The target is a DUF3846 domain-containing protein from Staphylococcaceae.

Target sequence: MSKFLIYDNEKLSLRSVTMKADKEFLKYAYKKLNCDLVEFTSLTPTIDIVADEEGLLKSPIDMNYIYDNETERIIYLTGKLLIVGFENGDVTGLTDEQIEYIKSNVKIDTLPISIFKSLI

Starting binder: SLFEIAREAFEILLSDPKLREAYEEMRERAKGRRRRRGSLLLEFGLYAVRNASPELRPYALAFYAAVVVYRYGRPSSRAKRVLLEVRRRFFRRQ

Here is the predicted structure of the unmutated complex.
Amino acid sequence: MSKFLIYDNEKLSLRSVTMKADKEFLKYAYKKLNCDLVEFTSLTPTIDIVADEEGLLKSPIDMNYIYDNETERIIYLTGKLLIVGFENGDVTGLTDEQIEYIKSNVKIDTLPISIFKSLI
Amino acid sequence: SLFEIAREAFEILLSDPKLREAYEEMRERAKGRRRRRGSLLLEFGLYAVRNASPELRPYALAFYAAVVVYRYGRPSSRAKRVLLEVRRRFFRRQ
């Protein structure tokens, strides 16, 4: 069992999800994110954010911004997000320490695209 | 909108069979990789800038610029004020 977090940009919620040990991550991610291609964005050296790689092309009405308070980095991604661990070149379940890091340091918010258009 | 510019430019670029074939090849190569880091849209954008016909090159530049700005752009001073207001409204202080 691998534990991840999923952010639902419609419900504005971050919740825990699990993947059975015998499941392939990409198939799991495609189902959870409702897509057939995903991208990985590094949040920290050991935590990645997974999103629909072609989400920008699917006429989104909102955009997520992900702010890491420790590094002051901002990441922009569309749609639902999976947050996963990363170790030894592979996706891993999140540890309790990684989950605590996310809860303490990472803020995710979703805003209408019109607000983000003014940022450019 | 920059979002609409990216999507419309993308559709125009894919009307060229050579660019469409290149995108589909890149897409297939990206498919199935579970540890991939990088961006298909940035890769295709750069390819299109380098390889589009003169008639299509402005669309390749627009697409690439839009993807870069959305992924790696820095907010303006106005954008920082908007983000600070959002942070105040939606982030709880500890």
């Amino acid at each position: 069992m691998s534990k991840f977090l999923i952010y639902d940009n419609e419900k504005l919620s971050l919740r825990s999800v699990t993947m059975k040990a015998d499941k392939e991550f990409l198939k799991y991610a495609y189902k959870k994110l409702n897509c057939d291609l995903v991208e990985f964005t590094s949040l920290t050296p050991t935590i990645d954010i997974v999103a629909d790689e072609e989400g920008l092309l699917k006429s989104p009405i909102d955009m997520n911004y992900i702010y890491d308070n420790e590094t002051e980095r901002i990441i922009y991604l569309t749609g639902k997000l999976l947050i996963v661990g990363f170790e030894n070149g592979d996706v891993t379940g999140l540890t309790d320490e990684q989950i605590e890091y996310i809860k303490s340091n990472v803020k995710i918010d979703t805003l209408p695209i019109s607000i983000f258009k003014s940022l450019i | 909108s920059l979002f609409e510019i990216a999507r419309e430019a993308f559709e125009i670029l894919l009307s060229d069979p050579k660019l469409r074939e290149a995108y589909e090849e890149m897409r297939e190569r990206a498919k199935g990789r579970r540890r991939r880091r990088g961006s298909l849209l940035l890769e295709f954008g750069l390819y299109a800038v380098r390889n589009a016909s003169p008639e299509l090159r402005p669309y390749a530049l627009a697409f690439y610029a839009a993807v870069v700005v959305y992924r790696y752009g820095r907010p303006s001073s106005r954008a920082k004020r908007v983000l600070l207001e959002v942070r105040r409204r939606f982030f709880r202080r500890q």

All structures and effects below are computed predictions, and none has been confirmed by experiment.

## Round 1

What does Arg37Asn do in the binder's loop after helix 2?

Prediction: The design ranks better and becomes the parent. Arg37 has no lasting target contact, whereas asparagine hydrogen-bonds to the target's Ser42 and pairs backbone to backbone with its Phe40. The short polar residue probably helps fasten the loop to this strand.

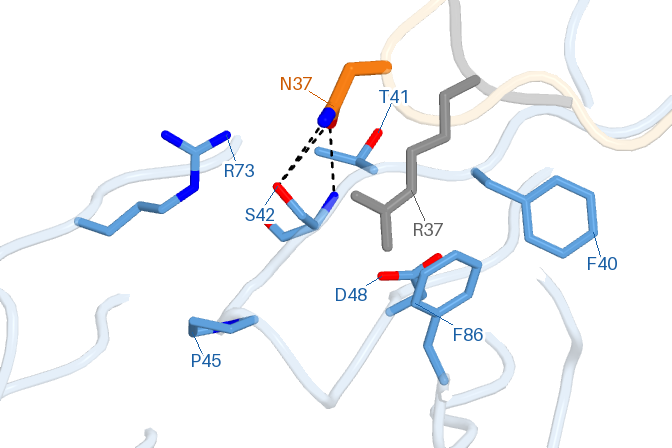
Arg37Asn near target Phe40 and Ser42, with the old side chain gray, the new one orange and target residues blue. Throughout, dashed lines are the polar contacts of just the one model drawn; the discussion ignores those that don't recur across predictions.

## Round 2

How do Arg33Phe and Arg34Leu fare in the same loop?

Prediction: Computed binding is about level, so the parent stays. Phe33 only grazes the target's Leu26. Leu34 keeps contact with target Phe40 and adds Leu26, but gives up arginine's salt bridge to Asp90. These changes may cancel.

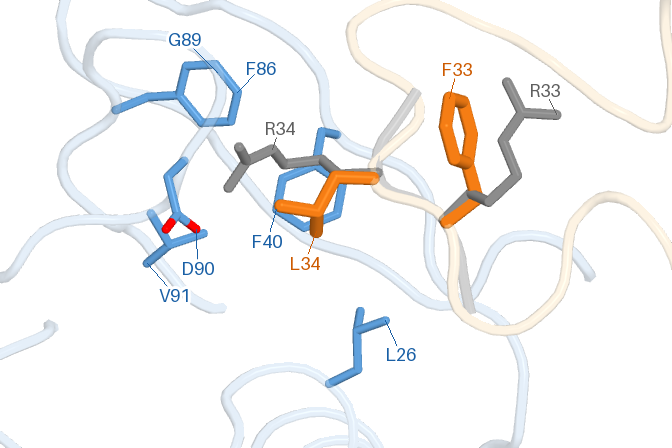
Arg33Phe and Arg34Leu beside target Leu26, Phe40 and Asp90.

## Round 3

What about Arg34Thr with Asn37Leu?

Prediction: The pair ranks worse and is dropped. Thr34 exchanges the target's Phe40 and Asp90 for Leu26, while Leu37 loses all of asparagine's hydrogen bonds to the target. Round 1 suggests that those bonds matter, though either replacement could contribute.

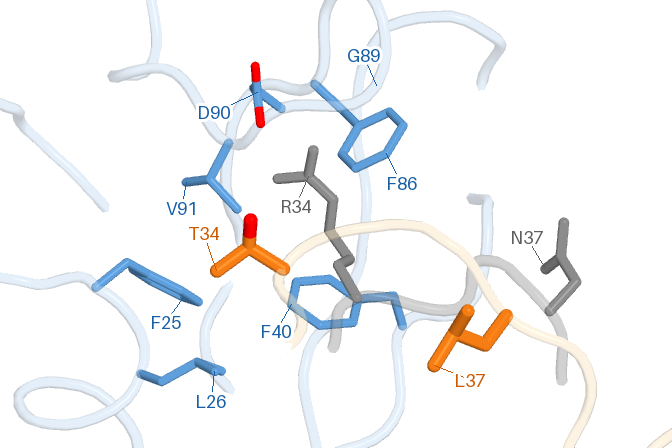
Arg34Thr and Asn37Leu, with target Leu26, Phe40 and Asp90.

## Round 4

What follows from Ala30Val in helix 2 and Tyr70Ala in helix 4?

Prediction: Computed binding goes up, and both are kept. Valine turns a faint touch on the target's Leu37 into hydrophobic packing. Ala70 retains target Leu56 but loses tyrosine's contacts with Met63 and Thr78. Closer packing at 30 or less bulk at 70 could be responsible.

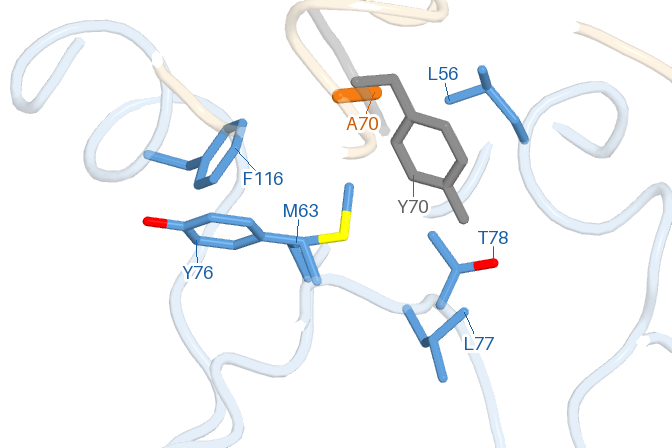
Tyr70Ala facing target Leu56, Met63 and Thr78.

## Round 5

How does the loop respond to Arg35Gln and Arg36Phe?

Prediction: The design ranks far worse, and the parent stands. In the parent, Arg35 forms a salt bridge with the target's Glu53. Arg36 forms one with Asp48, lies against Ser42 and Phe86, and hydrogen-bonds to the backbone of Thr44 and Pro45. Removing both charges plausibly hurts, but the variant cannot be placed reliably, so its contacts are unknown.

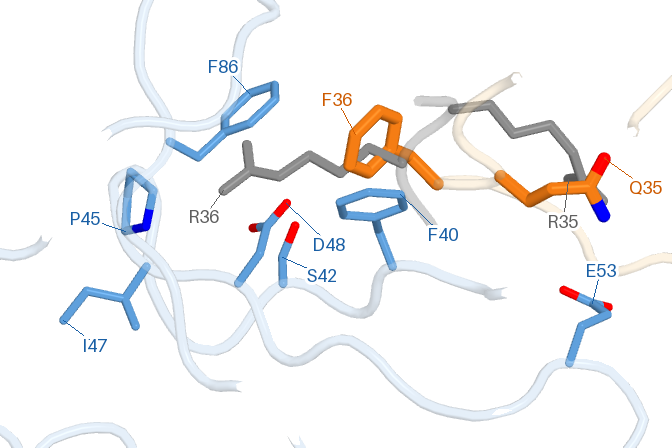
Arg35Gln and Arg36Phe, with target Asp48, Glu53 and Phe86.

## Round 6

What is the effect of Lys31Arg in helix 2 and Tyr72Thr in helix 4?

Prediction: Together they are predicted to improve binding and are carried forward. Arg31 preserves lysine's contact with target Leu37 and adds a hydrogen bond to the backbone of Asp36, a possible source of the gain. Binder position 72 only brushes target Tyr76 with either side chain.

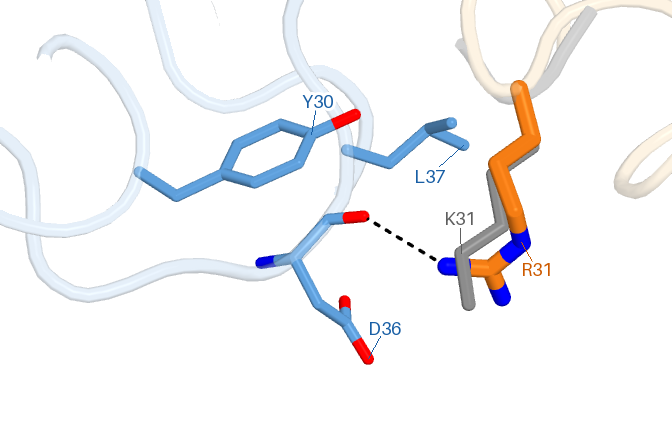
Lys31Arg next to target Asp36 and Leu37.

## Round 7

What does Pro75Ala do in the loop after helix 4?

Prediction: It ranks better and joins the parent. Contact with the target's Leu119 actually fades, so local packing does not explain the result. Removing proline's backbone constraint may let helix 4 settle, since binder Val67 now meets target Leu56.

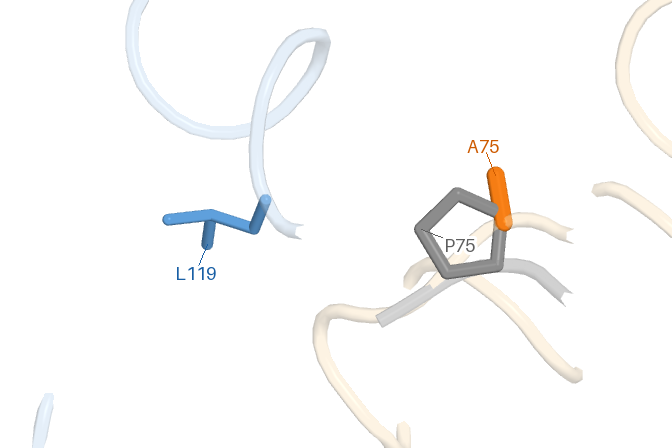
Pro75Ala beside target Leu119.

## Round 8

How do Val30Ala and Arg36Gly compare with the parent?

Prediction: Computed binding goes down, and neither is kept. Ala30 loosens the packing on target Leu37. Gly36 merely skims target Phe40, losing arginine's links to Thr44, Pro45, Asp48 and Phe86. The binder's Asn37 also loses its hydrogen bonds to the target, suggesting that the neighboring loop lets go too.

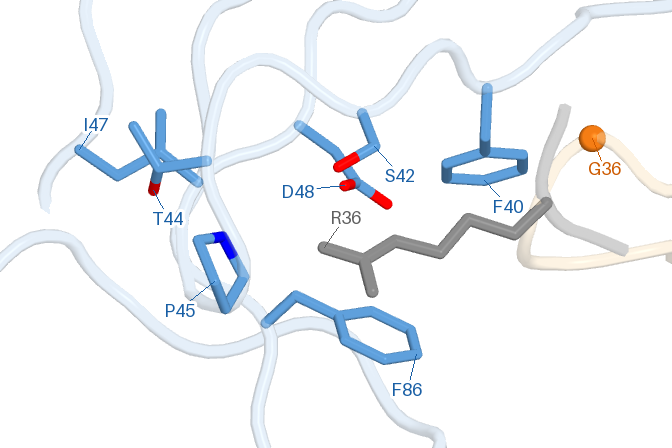
Arg36Gly near target Phe40, Asp48 and Phe86.

## Round 9

What happens with Phe10Leu in helix 1 and Arg27Asp in helix 2?

Prediction: The variant is predicted to bind far worse and is discarded. The parent's Phe10 rests on target Leu57, and its Arg27 forms salt bridges with Asp36 and Glu54. Aspartate would probably repel those acids, but no dependable complex emerges, and the smaller Leu10 may share the blame.

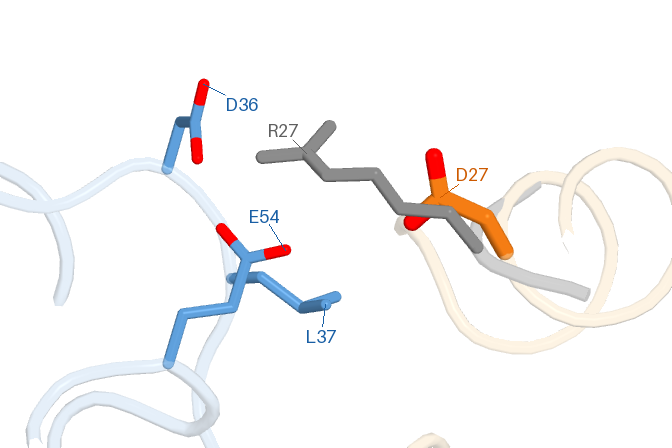
Arg27Asp, with target Asp36, Leu37 and Glu54.

## Round 10

What does Ala75Ile change?

Prediction: The ranking hardly moves, so alanine stays. Isoleucine sits more fully against target Leu119. Binder Val69 gains target Phe116 while binder Val67 loses Leu56, so contact seems to be redistributed.

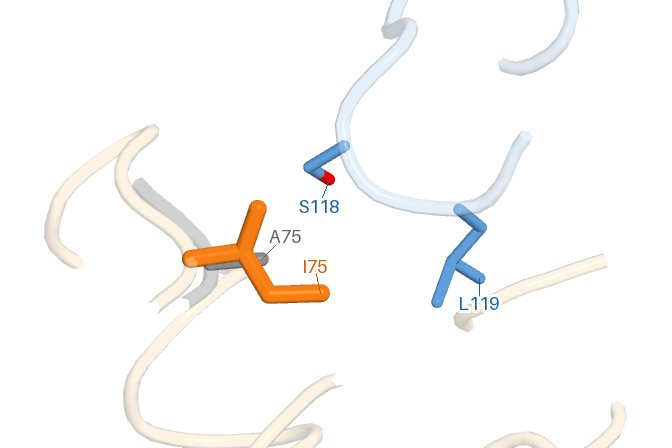
Ala75Ile by target Ser118 and Leu119.

## Round 11

How does Lys80Arg fare in helix 5?

Prediction: Computed binding is essentially unchanged, and the parent remains. Lysine leans on the target's Ile120, whereas arginine contacts Leu119 and hydrogen-bonds to its backbone. The two long, basic side chains appear to serve equally here.

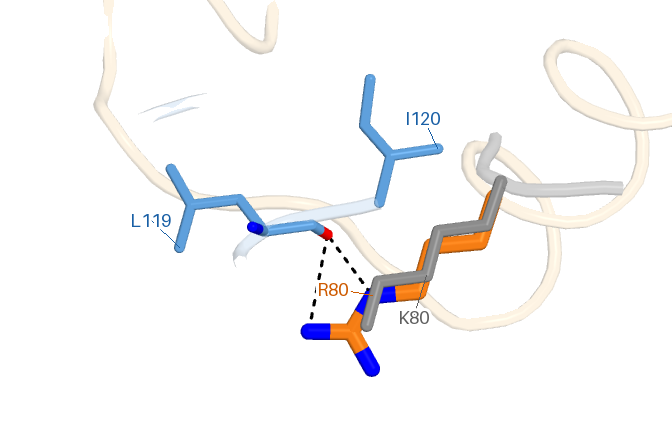
Lys80Arg alongside target Leu119 and Ile120.

## Round 12

What comes of Ala70Lys in helix 4?

Prediction: It ranks far worse and is rejected. Lysine gains a salt bridge to target Glu39 and a hydrogen bond to the backbone of Tyr76, but leaves Leu56. Binder Phe3, Arg27 and Phe63 lose contact with target Pro60, Leu37 and Leu57, respectively. A charge beside this hydrophobic patch probably disturbs the wider fit.

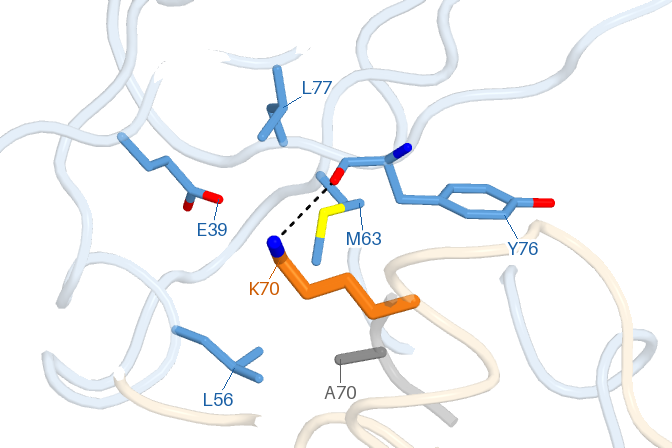
Ala70Lys among target Glu39, Leu56 and Tyr76.

## Round 13

What do Val30Gln, Arg33Asn and Leu40Met do together?

Prediction: They rank about the same, leaving the parent in place. Gln30 adds hydrogen bonds to target Glu53 and the Val38 backbone, while position 33 remains peripheral. Met40, in helix 3, extends leucine's contact with target Glu53 to Leu37 and Glu54. Binder Asn37 loses its bonds to target Ser42, perhaps offsetting these additions.

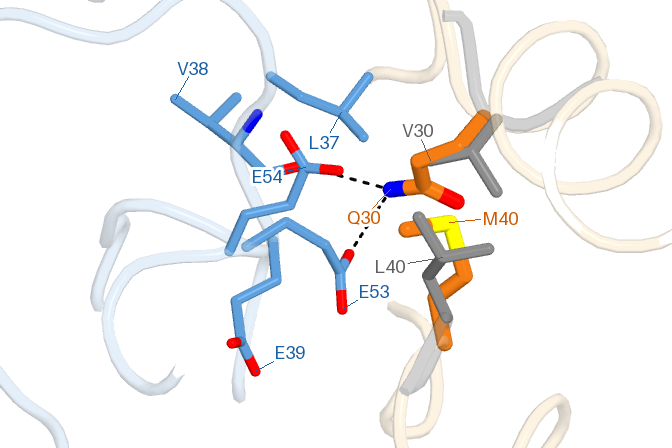
Val30Gln and Leu40Met, with target Leu37, Val38, Glu53 and Glu54.

## Round 14

How do Ser39Pro, just before helix 3, and Ala70Asp fare?

Prediction: Computed binding falls sharply, and both are dropped. The parent's Ser39 scarcely reaches target Glu53, and its Ala70 sits on Leu56. The variant's position is too uncertain to read contacts from. A charge at 70 may again be costly, though proline could also distort the loop.

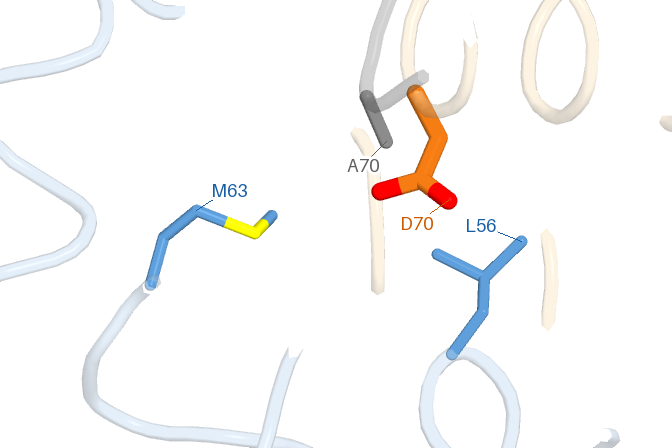
Ala70Asp, with target Leu56 and Met63.

## Round 15

What results from Arg34Pro with Leu40Met?

Prediction: The design is predicted to bind better and becomes the parent. Pro34 gives up the salt bridge to target Asp90 but nestles against Leu26, Val38 and Phe40, and binder Arg35 now pairs with the Phe40 backbone. Met40 spreads over target Leu37, Glu53 and Glu54, as in round 13. Proline may shape the loop to fit the strand, but its effect is not isolated.

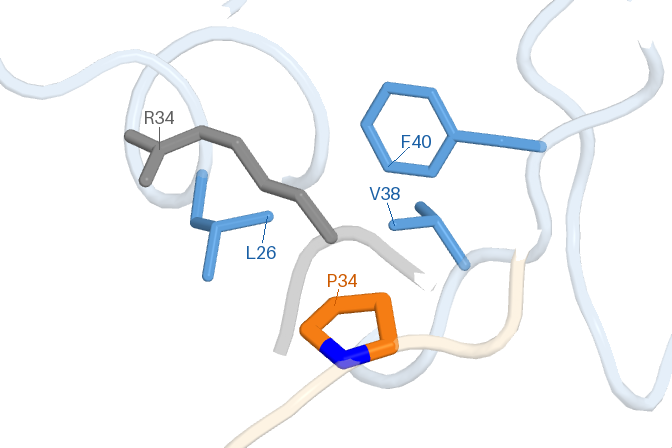
Arg34Pro against target Leu26, Val38 and Phe40, with the old binder laid onto the new pose.

## Round 16

What is the effect of Ala6Met, Arg35Pro and Lys80Arg?

Prediction: The combination ranks better and is kept. In helix 1, Met6 reaches target Leu56 and Leu57, where alanine had no stable contact. Pro35 preserves the backbone bond to target Phe40 and adds contact with Glu39. Arg80 touches target Ile120 as well as Leu119. Since Lys80Arg alone was neutral earlier, the added hydrophobic packing or stiffer loop seems the likelier cause.

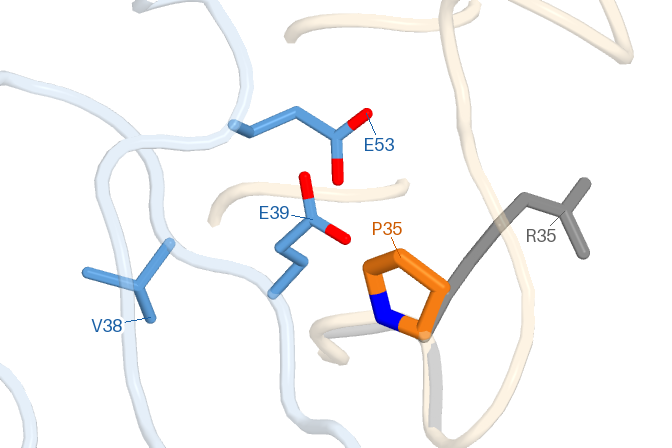
Arg35Pro near target Val38, Glu39 and Glu53.

## Round 17

What do Arg7Tyr in helix 1 and Arg80Tyr do?

Prediction: They are predicted to impair binding and are not adopted. Tyr7 loses arginine's hydrogen bond to the backbone of target Leu57. Tyr80 keeps contact with target Leu119 and Ile120 and bonds to the Leu119 backbone, but binder Val69 and Ala75 lose Leu119. Either the lost bond or displacement by the ring could account for the decline.

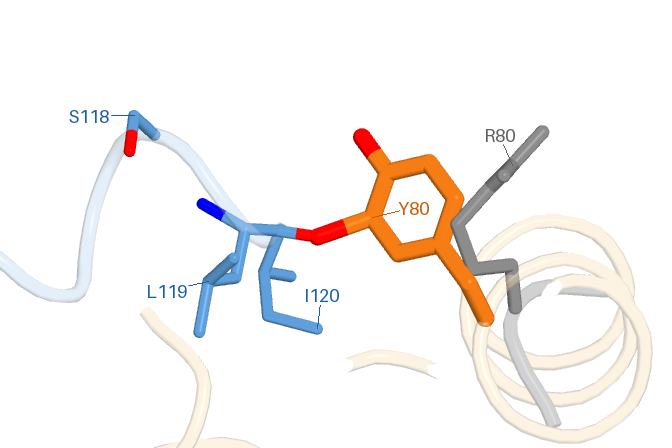
Arg80Tyr beside target Leu119 and Ile120.

## What the target favors

The best design comes from round 16. It ranks far better than the start, and its interface is predicted with confidence.

Final binder: SLFEIMREAFEILLSDPKLREAYEEMRERVRGRPPRNGSMLLEFGLYAVRNASPELRPYALAFYAAVVVARTGRASSRARRVLLEVRRRFFRRQ

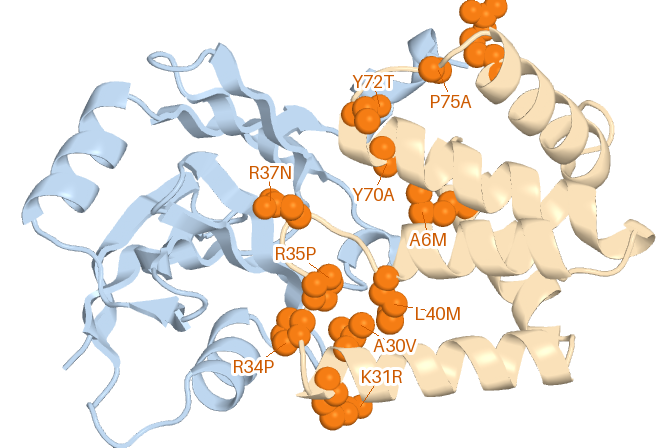
The final complex, with the target pale blue, the binder pale orange and side chains that differ from the start as orange spheres.

The predictions favor nonpolar cover for the target's Leu56 and Leu57, supplied by binder Phe3, Met6, Phe10, Leu41, Phe63 and Ala70. Binder Val30 and Met40 similarly cover target Leu37. Arginines suit the target's acids: Arg27 meets Asp36 and Glu54, Arg36 meets Asp48, and Arg71 meets Glu39.

Along the target strand from Val38 to Ser42, the favored loop combines prolines at 34 and 35, arginine at 36 and a hydrogen-bonding asparagine at 37. Near target Leu119 and Ile120 there is more latitude, with alanine or isoleucine at binder position 75 and lysine or arginine at 80.

The predictions argue most directly against lysine at 70, despite its new salt bridge. With less certainty, because these replacements came in pairs, they also disfavor aspartate at 27 or 70, losing Arg36 or Asn37, and tyrosines at 7 and 80.